# Side-chain choices in a minibinder against a bacterial TfoX domain

A phenylalanine in a loop of the target, a bacterial TfoX N-terminal domain-containing protein, meets the first two helices of a 63-residue minibinder. Beside it lie strands bearing hydrophobic and charged side chains.

Target sequence: MALPGTTPEGPTMRRNDTFAQFVAEHMAFVDGLRLRAMFGGHGIDQDTRMFAIVTDGRLYLKADAATRSAFEARGLAPFTYVARGKTVALQYFEAPPEVFEDPEAMRSWVELACAAACRAGQTRP

Starting binder: MNRSDALTAFALAQKVLGKAIAGRRRLSPAIKAESIRFGRDLPKAHPDVADDADEFLRLVRAN

Backbone model:
């Protein structure tokens, strides 16, 4: 029986949290790592800078002009959505699937994402 | 929330709506209410997205 005044979390909600927590566990080497809920998914920050998003069972890593080619060379797709009849792409790209099986790969790709996030913070007022 | 993060969150919200529309599914009442609050609040902090937020709200309410 649920406690009065509470709404129990359903299995769908727990499954979504589980993957995001799994991702965060594979990034435990990041000092200042924070996983936070966002509408439609989760954000992953280093300190206060978001460098990754988790949505729809996928991990996307922040890119910029310095790092985009590394993702594109691997055929990794950006996050896209449709707005006003147009496909719009964010500068967040799918992580290669091996990052979950190879800790050195996770480290390397996360370092690219954190560097991109750091550069973005330095170049905007 | 800085502007870049706010736009990322908005993109995620738009993806949620777009998938529901494409799948001919209605948003749950809880998700619909949250979407409406998000679309109303986002332009208060970031007025430059007001037109996109208005369109988002129109589509959410029609769902």

At the start, binder residues A13, I31 and E34 surround that phenylalanine, F39, while helix 1 runs across the target's M38, M50, Y81 and Y92. All structures and binding outcomes here are predicted by computation, and none is measured. Each trial mutates the best design so far, and only improvements are carried forward.

1. Binder T8, in helix 1, rests against the target's M50 and Y92. What does T8S do? It gives a far poorer predicted binder. Serine only grazes target M38, M50, I53, L90 and Y92, which suggests that removing threonine's methyl group gives up packing and supplies nothing in return.

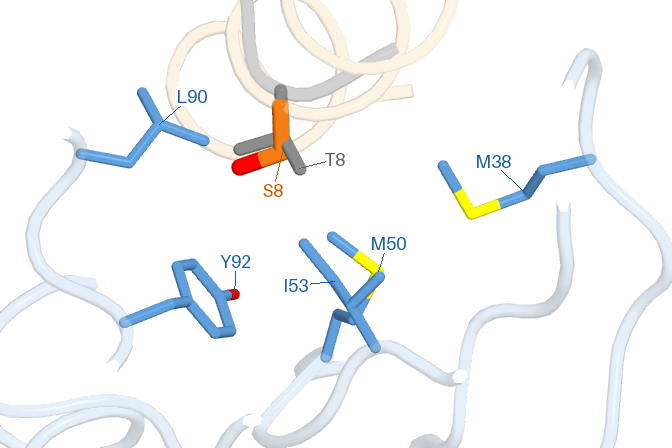
Binder T8S with target M38, M50, I53, L90 and Y92, showing the old side chain in gray, the new one in orange and target residues in blue. The close-ups each come from a single predicted structure, whose polar contacts are dashed; the discussion ignores those that don't recur across predictions.

2. How does T8V fare at the same spot beside target M50 and Y92? The mutation is predicted to be harmless but no help, so threonine stays. Valine keeps both contacts and adds target M38 and I53, with some shifts elsewhere. Its branched shape resembles threonine's and probably fills the space about as well.

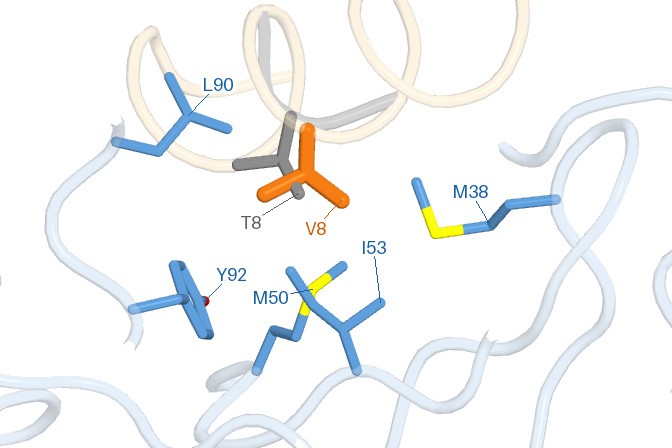
Binder T8V with target M38, M50, I53, L90 and Y92.

3. In helix 3, binder E55 only brushes the target's loop residue R84. What follows from E55H? The result is a better predicted binder and becomes the best design so far. Histidine lies against R84, and binder D5 gains a hydrogen bond to the backbone of target M50. A flat ring may give the arginine a better resting surface than a flexible glutamate does.

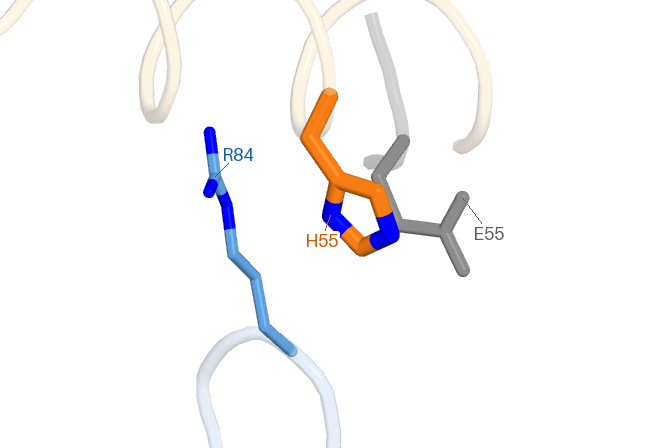
Binder E55H with target R84.

4. Binder T8 now touches target M50, L90 and Y92. What is the effect of T8W? It is predicted to be very harmful. Tryptophan retains those neighbors and adds target I53, so the contacts alone do not explain the drop. Its large ring may be hard to fit beneath the helix.

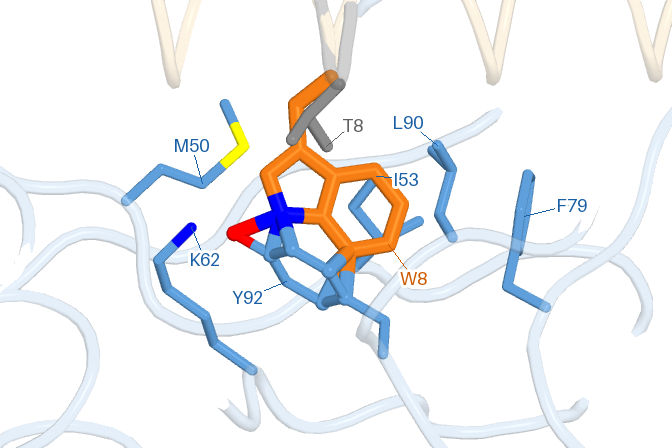
Binder T8W with target M50, I53, K62, F79, L90 and Y92.

5. Binder D5, early in helix 1, leans on target M50 and hydrogen-bonds to its backbone. What happens with D5N? A much poorer predicted binder results. Asparagine still touches M50 but loses the hydrogen bond, while binder L12 picks up target G40. Losing that bond without a replacement may contribute, though it hardly accounts for so large an effect.

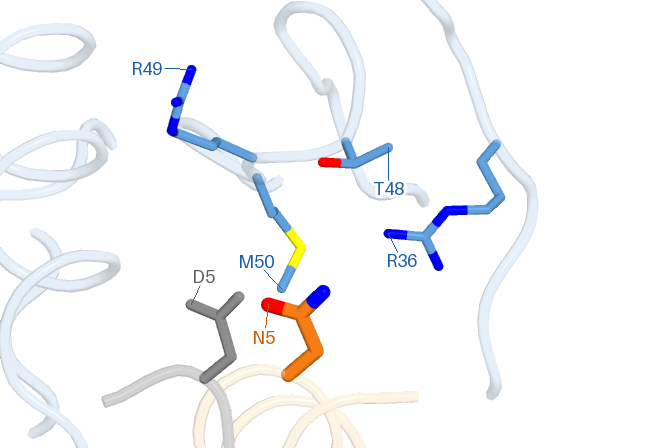
Binder D5N with target R36, T48, R49 and M50.

6. What if D5Y puts an aromatic ring in place of the aspartate bonded to target M50? This is predicted to be harmful. Tyrosine lies against target R36 and M50 without the backbone bond. Binder S4 also loses its hydrogen bond to target K62, and binder T8 loses target L90 and Y92, so the start of the helix may sit differently.

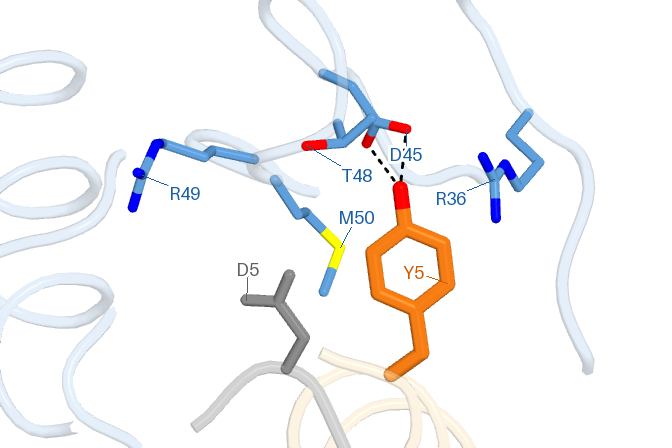
Binder D5Y with target R36, D45, T48, R49 and M50.

7. D5S shortens the same side chain next to target M50. How does it compare? It makes a poorer predicted binder. Serine hydrogen-bonds to target R36 but gives up M50, and binder F38 parts from target F39. Serine is probably too short to keep the M50 packing while making its polar contact.

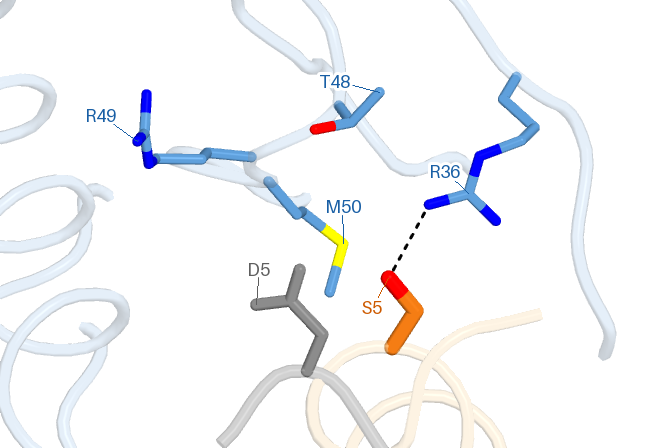
Binder D5S with target R36, T48, R49 and M50.

8. What does D5Q, a longer amide, do where aspartate meets target M50? Predicted binding is about unchanged, and aspartate stays. Glutamine contacts target R36 and M50 and hydrogen-bonds to target D45, while binder N2 bonds to the backbone of target T48. Binder S4 and T8 suffer the same losses as with tyrosine, but the new bonds may compensate. A negative charge therefore seems dispensable here if packing and hydrogen bonding are both supplied.

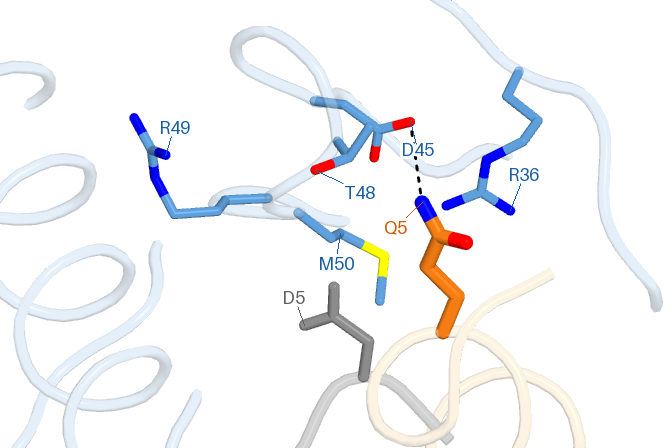
Binder D5Q with target R36, D45, T48, R49 and M50.

9. Binder F38, in helix 2, sits against target F39. What comes of F38S? The mutation is predicted to be harmful. Serine scarcely reaches F39, and binder D5 loses its bond to the backbone of target M50. The likely cost is the hydrophobic contact between the aromatic rings.

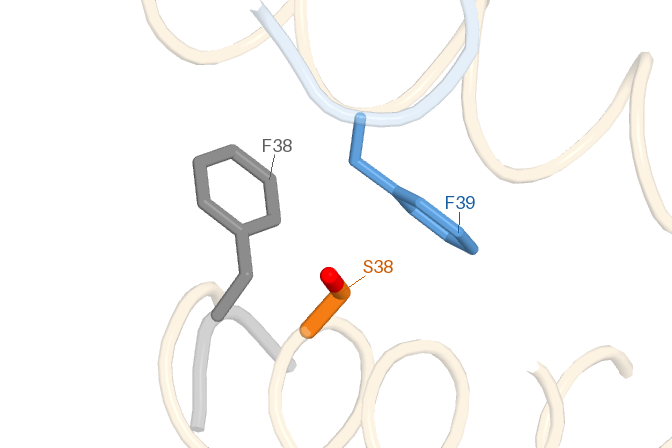
Binder F38S with target F39.

10. Binder Q14, in helix 1, lies along target Y81. How does Q14V perform? The variant is a poorer predicted binder. Valine still meets Y81 and new packing appears elsewhere, but hydrogen bonds vanish between binder D5 and target M50, and between the backbone of binder D51 and target R84. Those losses, or valine's weaker preference for helices, may be responsible.

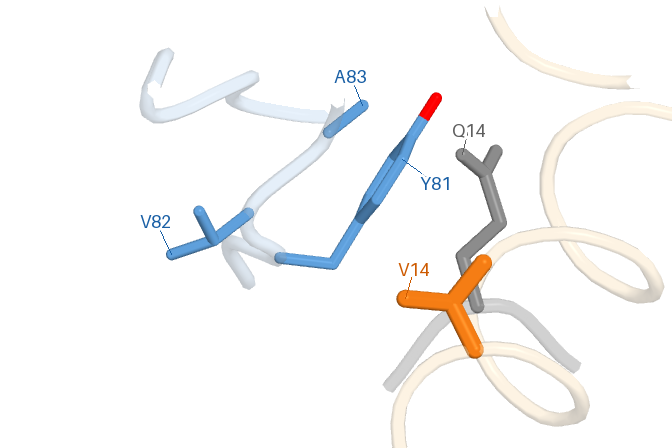
Binder Q14V with target Y81, V82 and A83.

11. Binder A13 touches target F39 from helix 1. What does A13F bring? It is predicted to do considerable harm. The new ring contacts F39, but binder F38 no longer does, binder T8 loses target Y92, and binder D5 loses its bond to target M50. The added bulk probably crowds the space around F39 and shifts the helix.

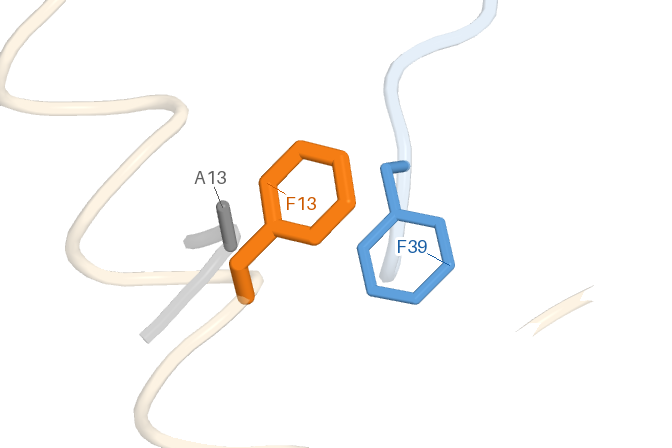
Binder A13F with target F39.

12. Binder L12, in the middle of helix 1, nestles among target M38, I53, T55 and F79. What is the result of L12F? This design is a far poorer predicted binder. Phenylalanine keeps those contacts and adds target F39 and G41, yet binder D5 and D51 lose their hydrogen bonds to the target. A larger, flatter side chain may prop the binder out of position.

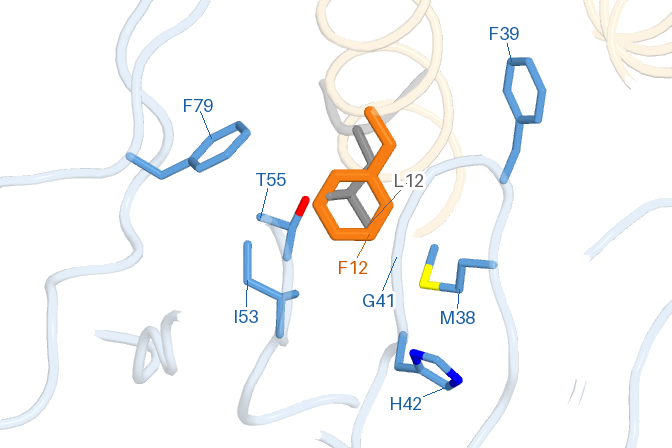
Binder L12F with target M38, F39, G41, H42, I53, T55 and F79.

13. Binder R40, in helix 2, makes no lasting contact with the target. What does reversing its charge with R40E do? The mutation is predicted to be helpful and joins H55 in the best design so far. Glutamate also stays clear of the target, although binder I31 gains target G40. No direct contact explains the benefit, which might come from overall charge or from how helix 2 settles.

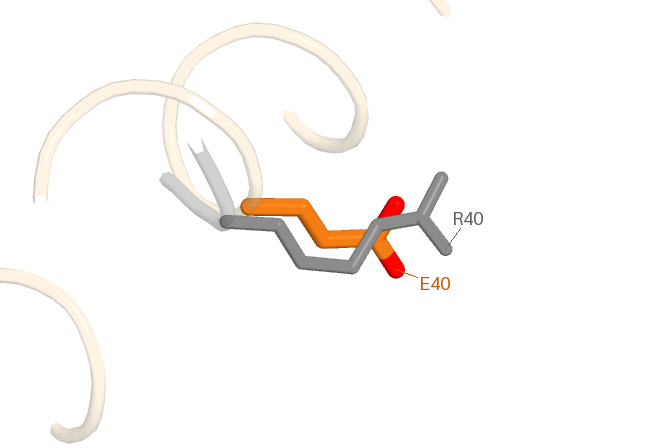
Binder R40E, with no target residue near enough to be drawn.

14. How does the design respond when F38P replaces the helix 2 ring that meets target F39? It becomes a much poorer predicted binder. Proline has no consistent target partner. Binder S35 reaches F39, but binder L12, K19 and I31 lose packing with target G41, D56 and G40, respectively. Like serine, proline removes the aromatic contact, and it probably distorts the helix too, since it lacks a backbone amide hydrogen.

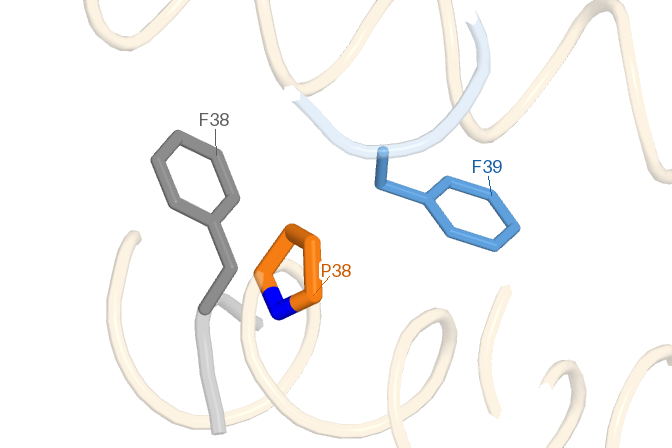
Binder F38P with target F39.

15. Binder T8 currently sits among target M50, I53, L90 and Y92. What happens when T8D introduces a charge? The variant is a better predicted binder, and D8 is carried forward. Aspartate forms a salt bridge with target K62 and both touches and hydrogen-bonds to Y92. Binder D5, L12 and K15 also gain target R49, F39 and T55, respectively. Well-matched polar partners seem to repay the lost hydrophobic packing, a compensation that serine lacks.

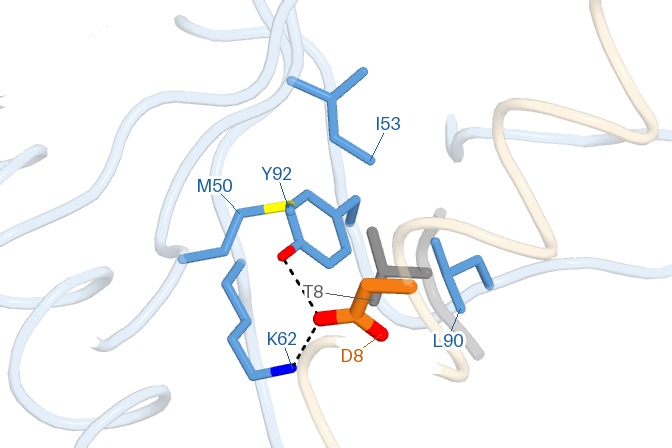
Binder T8D with target M50, I53, K62, L90 and Y92.

16. With binder D8 paired to target K62 and Y92, what does D8W do? It is predicted to be strongly harmful. Tryptophan contacts target M50, L90 and Y92, but the salt bridge and hydrogen bond are gone, and binder D5 loses hold of target R49 and M50. As in trial 4, the ring is probably too bulky.

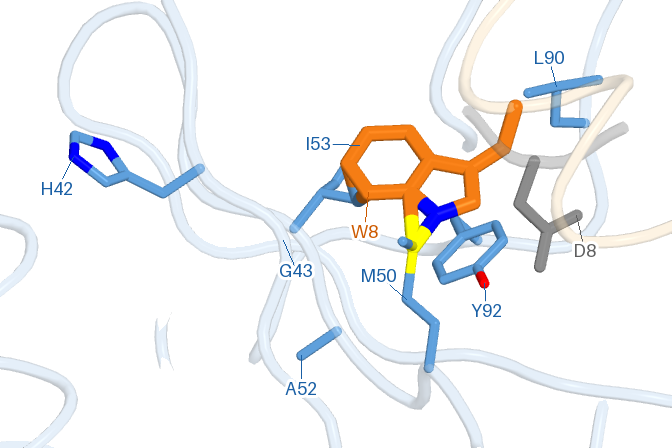
Binder D8W with target H42, G43, M50, A52, I53, L90 and Y92.

The best design overall comes from trial 15 and carries T8D, R40E and E55H. It is a far better predicted binder than the start, and its interface is modelled with confidence.

Final binder: MNRSDALDAFALAQKVLGKAIAGRRRLSPAIKAESIRFGEDLPKAHPDVADDADHFLRLVRAN

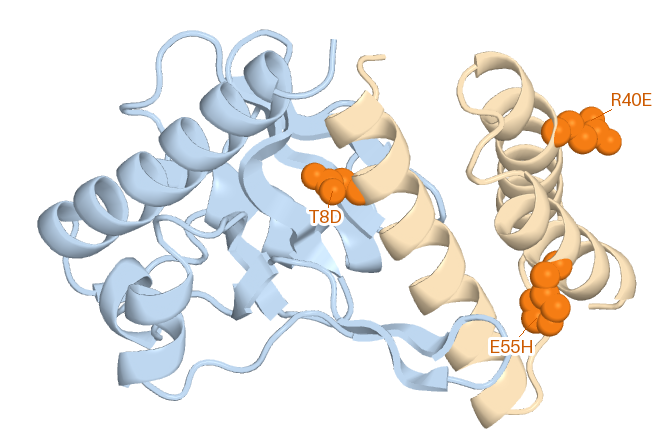
The final complex, with the target in pale blue, the binder in pale orange and the side chains changed by T8D, R40E and E55H as orange spheres.

The predictions favor a binder whose first helix carries most of the interface with closely fitted side chains. Position 8 does best with aspartate, which engages target K62 and Y92, followed by threonine or valine. Position 5 suits aspartate or glutamine, each combining contact with target M50 and a hydrogen bond. Leucine is preferred at 12, against target M38 and I53, and glutamine at 14, against target Y81. Binder K15 and K19 add contacts with target Y81 and D56, respectively, though neither is varied here.

Around target F39, the predictions favor a small alanine at binder position 13 and an aromatic ring at 38. They also favor histidine at 55, beside target R84, and glutamate over arginine at 40, away from the interface. They argue against large rings at 8, 12 and 13, serine at 5, 8 and 38, asparagine or tyrosine at 5, valine at 14 and proline at 38.